Mutational analysis of a minibinder against a HAD superfamily hydrolase

The target is a HAD superfamily hydrolase.

Target sequence: MSVKGVIFDMDGLIFDTEQLYYAGAQAAADTFGFPYDKELYLNLLGISDEEVIMRYHELFDEKFGVDTVTAFIEAAYENTRLLFAQGKATLKPGVMELLTYLKANKIKWVIASSNQRAVIDELLEQAELTAYFSTVVSAEDVPKAKPDPAIFLAAQNLLGTKKEETLVLEDSQNGVLAAYRAEIPVIMVPDLLPPDADLKNKTVAVVSSLHEVPKFLA

Starting binder sequence: SEEERRRRAVRVARALLEAVESWLEANGENPEIRRLYNELRDLVERGAPADDIWRVIAELIAAVFQNQ

This is the structural model for those sequences.
Amino acid sequence: MSVKGVIFDMDGLIFDTEQLYYAGAQAAADTFGFPYDKELYLNLLGISDEEVIMRYHELFDEKFGVDTVTAFIEAAYENTRLLFAQGKATLKPGVMELLTYLKANKIKWVIASSNQRAVIDELLEQAELTAYFSTVVSAEDVPKAKPDPAIFLAAQNLLGTKKEETLVLEDSQNGVLAAYRAEIPVIMVPDLLPPDADLKNKTVAVVSSLHEVPKFLA
Amino acid sequence: SEEERRRRAVRVARALLEAVESWLEANGENPEIRRLYNELRDLVERGAPADDIWRVIAELIAAVFQNQ
Repeated sequence: MSVKGVIFDMDGLIFDTEQLYYAGAQAAADTFGFPYDKELYLNLLGISDEEVIMRYHELFDEKFGVDTVTAFIEAAYENTRLLFAQGKATLKPGVMELLTYLKANKIKWVIASSNQRAVIDELLEQAELTAYFSTVVSAEDVPKAKPDPAIFLAAQNLLGTKKEETLVLEDSQNGVLAAYRAEIPVIMVPDLLPPDADLKNKTVAVVSSLHEVPKFLA
Repeated sequence: SEEERRRRAVRVARALLEAVESWLEANGENPEIRRLYNELRDLVERGAPADDIWRVIAELIAAVFQNQ
């Protein structure tokens, strides 16, 4: 296939952000006295912020009260935002090399992220990548989160490329499922959770870093 | 707006102060945590800017985490 457009997920693919989100949530939960662990965090990966908020309220409202759960959510988020402002989020391996390759080969690209636009913009600004990613699809732009295909269909429309000429790069199960349901080829670059065999079968490839992606773009 | 950001920060700060008081009761007094608690309370009482309140919120949470 001849790839004409690439759709980038952001968290865990462009930026090493999931560790910071987990750390921020765990610290807040420990302070508020919430029973919270990494397994709980991993069960929330790849869904929208709105769904995460609903899940926290389902888990914690009865014991801790709606206002305290709201305060926990906001504290966790703002703690992580302060880490971003301090430059603690770093680029995943191969991002700059891939962007250079895409530009040299006239391949278009966009971000399609489950995050809020403000967070996406902040991370890009901190990394001095704002000029590289002029087109962004955020959670706010679509009616349903991954694994619904809406975000990747919106991104594909902005690229103006055919599905068979479009490649999604994703780190998560729900992201791979979203691309599969959009009928757009996907390469998985796992971050915190490896794929099982069924998920692998829905991908073009599973690779260890973005450094390996150019060999699929010829 | 800034006023909305400050209101959110104050709401979170008040909930956090209550949670930290419970933490101190359960785990014993800690001078660093008590100092940050007092600083946060004072910022809220005098109507400090939202960014100052959020910074101390984060510092207080980090201090509690480090003492576990």

All structures and outcomes described here are computational predictions, and none has been tested experimentally.

1. The binder mutation L16→A decreases predicted affinity. From helix 1, L16 packs against target T31 and F32, whereas alanine only grazes F32. New contacts form between binder A15 and target F32 and between binder F65 and target Q26, but apparently do not make up for the lost hydrophobic bulk. The starting design remains the parent sequence.

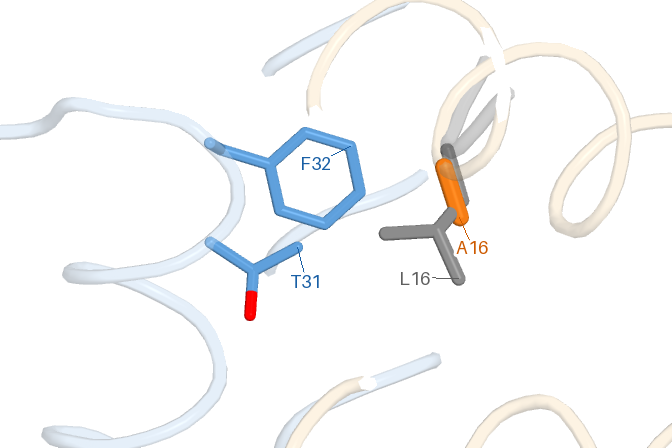
L16→A beside target T31 and F32, with the old side chain in gray, the new one in orange and target residues in blue. These views use one predicted model apiece and draw its polar contacts as dashes; the description keeps to bonds found in a majority of the models.

2. With V20→A, predicted binding is weaker, and the mutation is dropped. This helix 1 valine only brushes target T31, and alanine makes no lasting contact with the target. So small a contact explains little; valine may also support the packing of the binder's own helices.

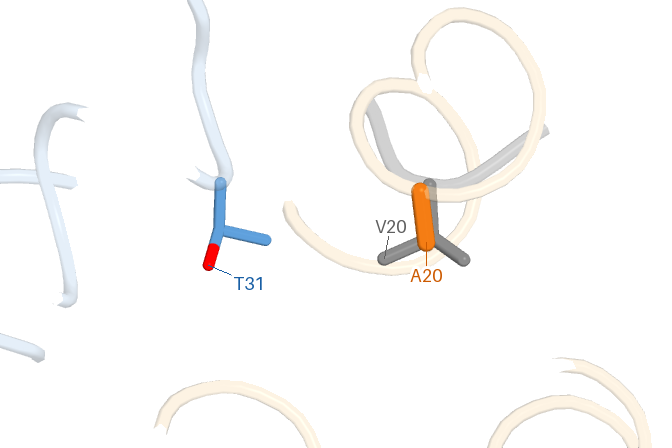
V20→A with target T31.

3. A15→V + I61→H makes the design much less likely to bind, by the model, and no reliable pose emerges. In the parent sequence, A15 on helix 1 lightly touches target F32 and A71, while I61 on helix 3 rests against target A27, A28 and T31. A polar imidazole may suit that largely nonpolar patch poorly, but the effects of the two mutations cannot be separated. Neither is kept.

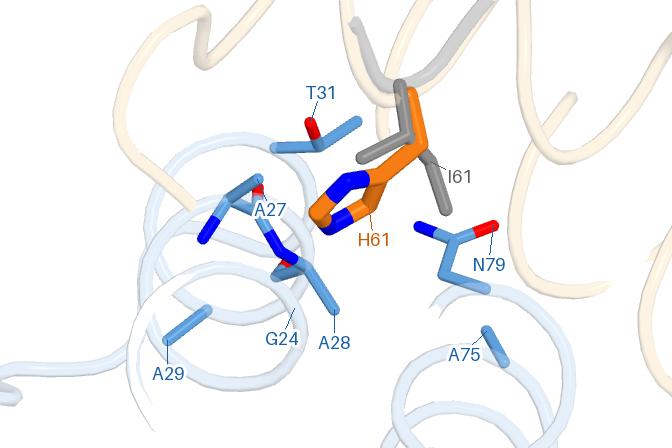
I61→H laid onto the parent pose, with target residues including A27, A28, T31, A75 and N79.

4. V20→Q sharply decreases predicted affinity and is discarded. The slight contact of valine with target T31 gives way to a complex that cannot be placed with confidence. Since both a smaller residue and a longer, polar one do worse here, the position seems to need a compact hydrophobic side chain, possibly for the sake of the binder's fold.

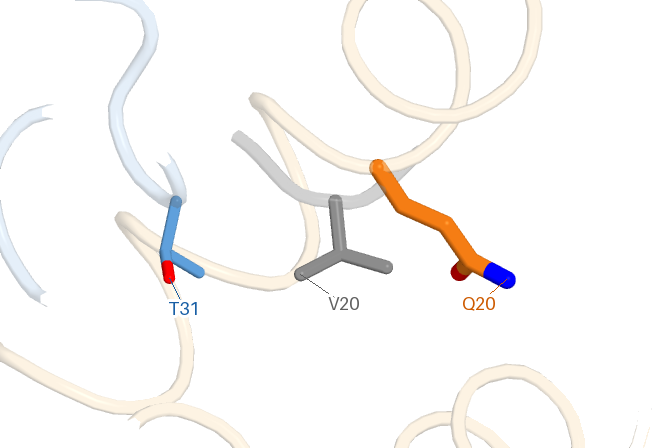
V20→Q beside target T31.

5. Q68→R leaves predicted binding essentially unchanged. The glutamine in the binder's C-terminal loop lies against target D30, and arginine makes only glancing contact with it despite their complementary charges. A chain end may be too mobile and exposed to profit from such a pairing. The parent sequence keeps Q68.

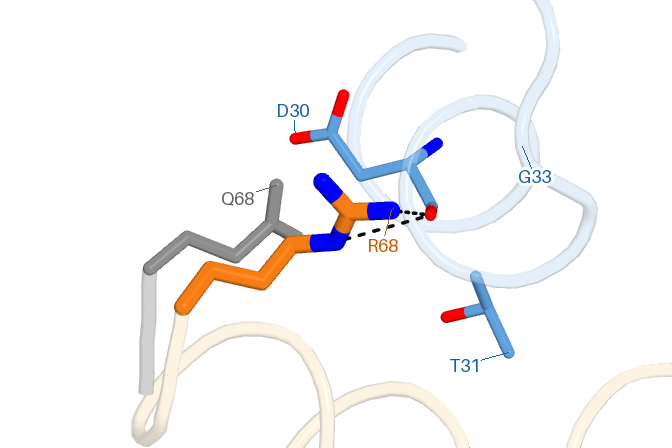
Q68→R with target D30, T31 and G33.

6. Predicted binding is much weaker with R8→Y + Q68→R, and the pair is rejected. On helix 1, R8 forms a salt bridge with target E78; tyrosine gives this up and leans on target E74 instead. Binder R68 now does form a salt bridge with target D30. Because Q68→R alone is neutral, the loss probably comes from R8→Y, which removes a positive charge facing an acidic surface.

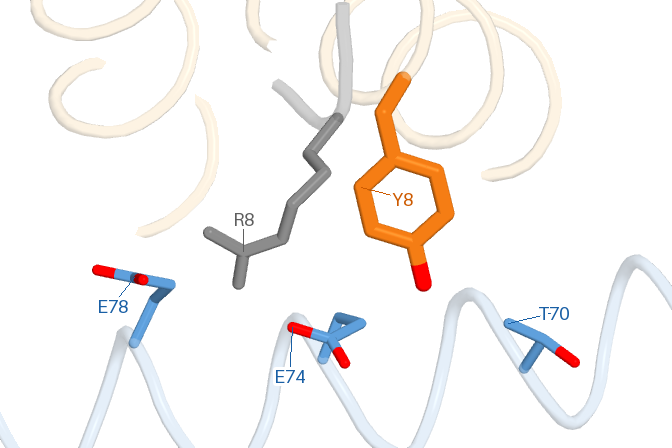
R8→Y with target T70, E74 and E78.

7. F65→Y lowers predicted affinity. Near the end of helix 3, phenylalanine packs against target A27, while tyrosine loses that contact and just reaches target D30. The added hydroxyl may draw the ring away from the small nonpolar surface of the alanine. F65 stays in the parent sequence.

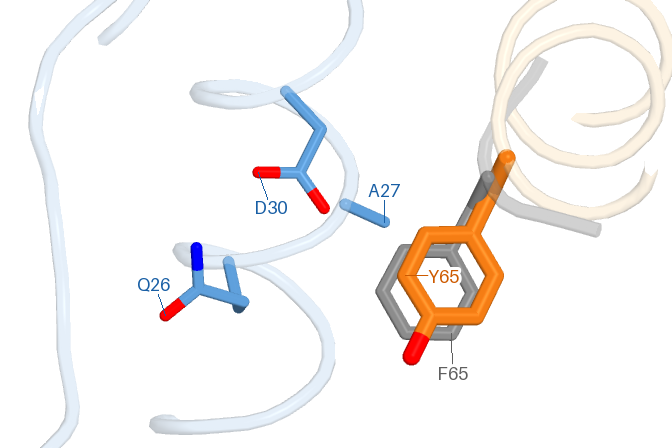
F65→Y with target Q26, A27 and D30.

8. A50→G increases predicted affinity and enters the parent sequence. Neither residue at this helix 3 position makes steady contact with the target, but a salt bridge appears elsewhere, between binder R5 and target E78. Glycine may allow a small adjustment of the helices that favors this pairing, although the local contacts offer no explanation.

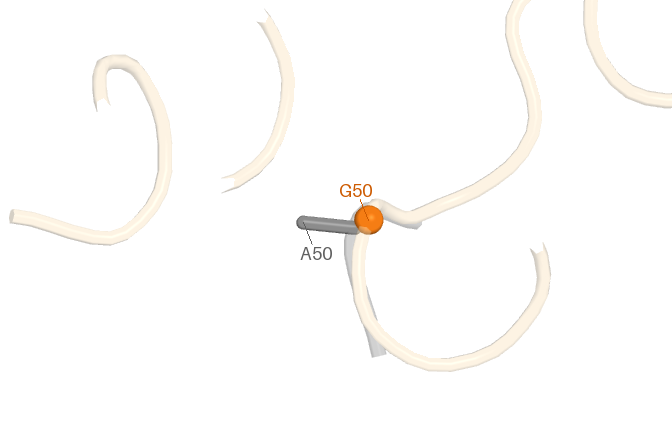
A50→G, with no target residue close enough to be drawn.

9. The combination R5→E + R11→Y + A15→D + I61→G is far less likely to bind, by the model, and yields no dependable pose. In the parent sequence, R5 and R11 form salt bridges with target E78 and E74, respectively, A15 lies near target F32 and A71, and I61 covers target A27, A28 and T31. The mutations make helix 1 more negative opposite acidic residues and strip a hydrophobic side chain from helix 3. Either change could be damaging, and none of the mutations is retained.

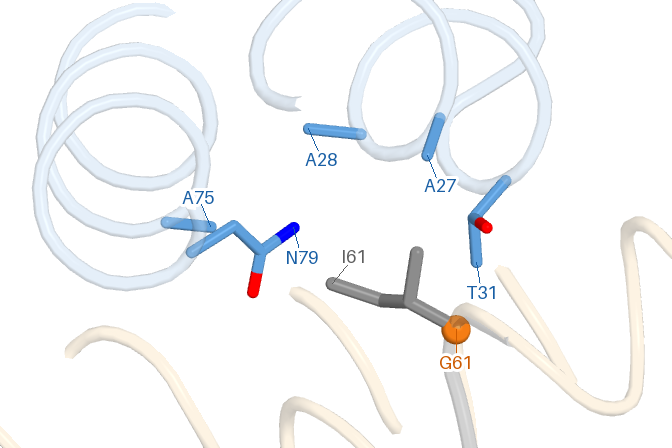
I61→G laid onto the parent pose, with target A27, A28, T31, A75 and N79.

10. With W54→F + A62→Q, both on helix 3, predicted binding is stronger, and the pair joins the parent sequence. Tryptophan packs against target E74 and E78, and phenylalanine keeps only E78. Where A62 has no steady contact, glutamine hydrogen bonds to target N79 and Q86 and lies against L82. Binder A58 also gains target L82 and binder I61 gains target A75, while binder L16 loses target T31. An amide is a natural partner for the target's amides, but this trial cannot apportion the gain between the mutations.

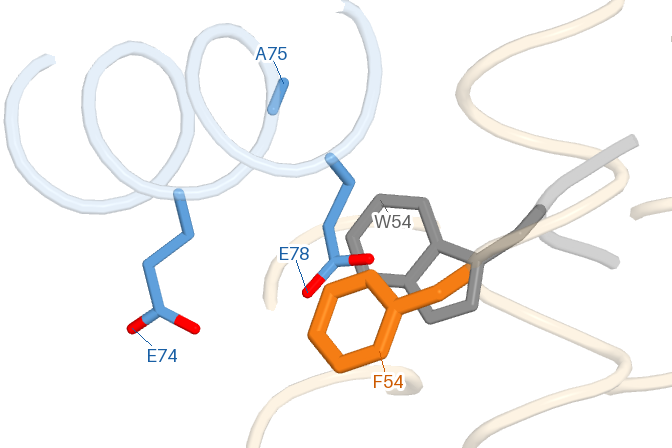
W54→F with target E74, A75 and E78.

11. F54→L causes a large decrease in predicted affinity. Leucine still packs against target E78, as phenylalanine does, but the salt bridge from binder R5 to that glutamate disappears. One reading is that the flat ring helps hold E78 in position for the arginine, which a branched aliphatic group does less well. F54 is retained.

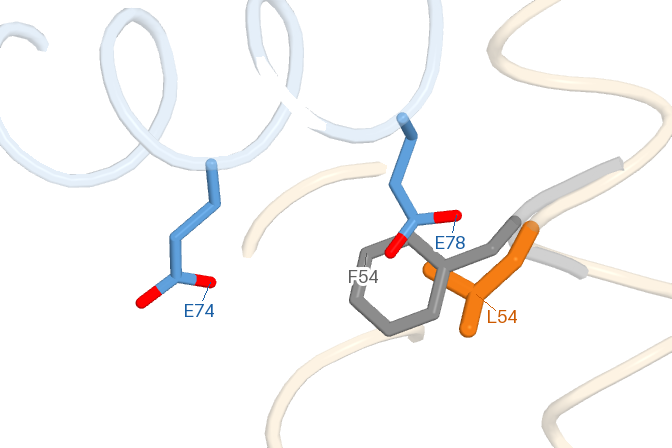
F54→L with target E74 and E78.

12. Predicted binding is much weaker after V12→I, which is not adopted. The helix 1 valine nestles against target A71, E74 and A75, whereas isoleucine contacts only E74. On helix 3, binder Q62 packs against target N79 but loses both its contact with L82 and its hydrogen bond to Q86. The fit against the target's alanines appears so close that one extra methylene shifts the binder.

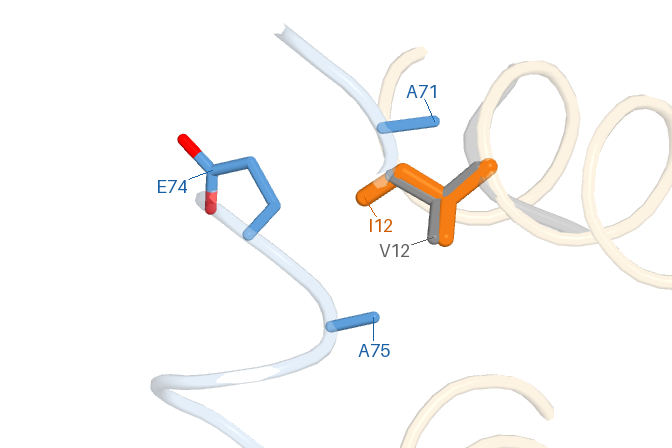
V12→I with target A71, E74 and A75.

13. R55→F + F65→L, both on helix 3, decreases predicted affinity and is set aside. Phenylalanine at 55 packs against target L82, which arginine only skims, and leucine at 65 preserves the contact with target A27. However, binder Q62 loses its packing on target L82 and its hydrogen bond to Q86. The new ring may compete with Q62 for this surface, though neither mutation is tested alone.

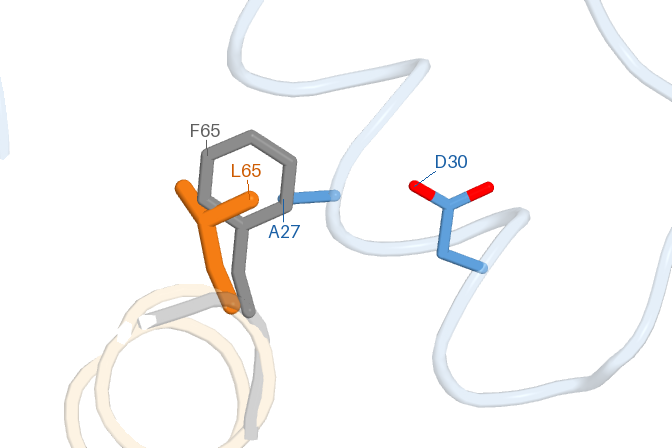
F65→L with target A27 and D30.

14. The model rates R8→K + F54→W less likely to bind, so the parent sequence stands. R8, which by now forms its salt bridge with target E74, becomes a lysine that merely packs against that residue. Tryptophan contacts target E78 as phenylalanine does, and binder Q62 again loses target L82 and Q86. The shorter reach of lysine, the larger ring or both may be responsible.

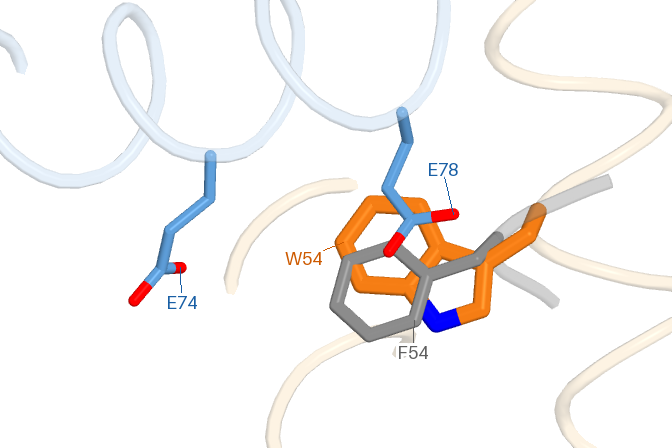
F54→W with target E74 and E78.

15. Predicted affinity increases with A15→H + P31→A + F65→A + Q66→R, and all four are carried forward. Whereas A15 only grazes target F32 and A71, histidine packs against D67, T68 and A71 and hydrogen bonds to T68. Binder positions 31, on helix 2, and 66, on helix 3, have no steady target contact before or after. Alanine at 65 keeps only a trace of the contact with target A27, and binder Q62 no longer packs on target L82. The histidine, whose ring offers both packing and hydrogen bonding, is the most visible gain, but its contribution is not isolated.

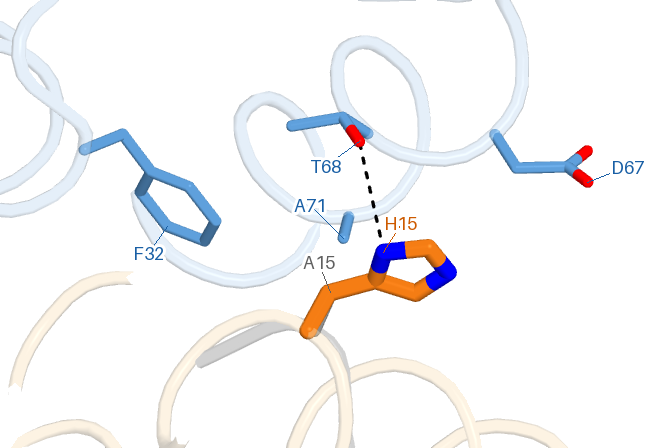
A15→H with target F32, D67, T68 and A71.

16. A19→L + F54→L + I57→R + E59→D greatly weakens predicted binding, leaving no trustworthy pose, and is rejected. In the parent sequence, A19 on helix 1 packs against target F32. On helix 3, F54 and I57 pack against target E78 and A75, respectively, and E59 brushes target L82. F54→L is already harmful alone; crowding at 19 and a charge against the nonpolar A75 may add to the damage.

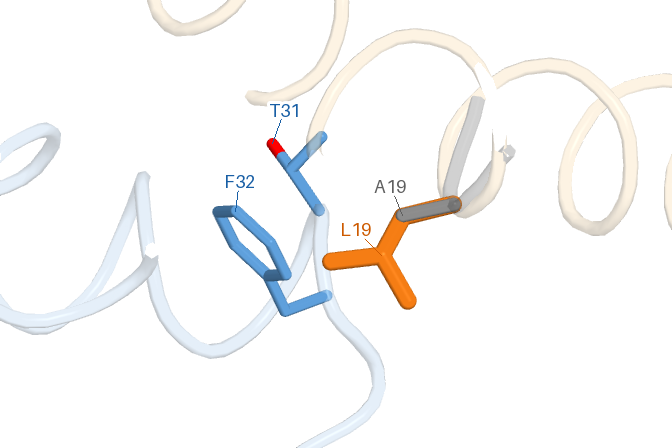
A19→L laid onto the parent pose, with target T31 and F32.

17. With A58→E + V64→A, predicted affinity falls steeply and the pose becomes uncertain, so neither helix 3 mutation is kept. A58 sits against target N79 and L82, and V64 against target T31. Glutamate would put a larger, negative group into a close contact near target E78, while alanine would reduce the cover over T31. Their separate effects are unknown.

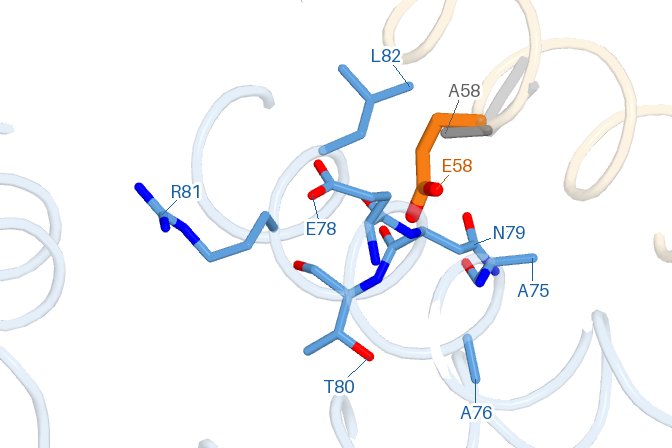
A58→E laid onto the parent pose, with target residues including A75, E78, N79 and L82.

The best design overall is that of trial 15, carrying A15→H + P31→A + A50→G + W54→F + A62→Q + F65→A + Q66→R. Its predicted binding is much stronger than that of the starting design, and its interface is modelled with confidence.

Final binder sequence: SEEERRRRAVRVARHLLEAVESWLEANGENAEIRRLYNELRDLVERGAPGDDIFRVIAELIQAVARNQ

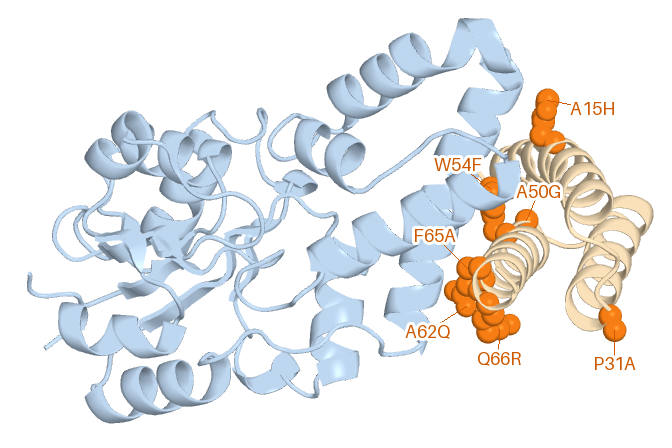
The final complex, with the target in pale blue, the binder in pale orange and side chains that differ from the start as orange spheres.

The predictions favor a binder that lays closely fitted nonpolar side chains from helices 1 and 3 across the target's helical surface. Binder V12 fits target A71, E74 and A75, binder L16 and A19 meet target F32, and binder I57, I61 and V64 together cover target A27, A28, T31 and A75. Size matters in both directions, as position 12 prefers valine to isoleucine and position 16 prefers leucine to alanine. Valine is also preferred at 20, despite its minimal contact.

Around this core, the predictions favor arginines at binder positions 5 and 8, facing target E78 and E74, and phenylalanine at 54, against E78. Glycine at 50 appears to help indirectly. Binder H15 hydrogen bonds to target T68, and binder Q62 to target N79 and Q86, although each arrives with other mutations. The changes to avoid are leucine at 54, tyrosine at 65 and, on the less direct evidence of combined mutations, loss of the arginines, acidic residues near the target's glutamates, bulk at 19 or 58, and polar residues or cavities at 57, 61 and 64.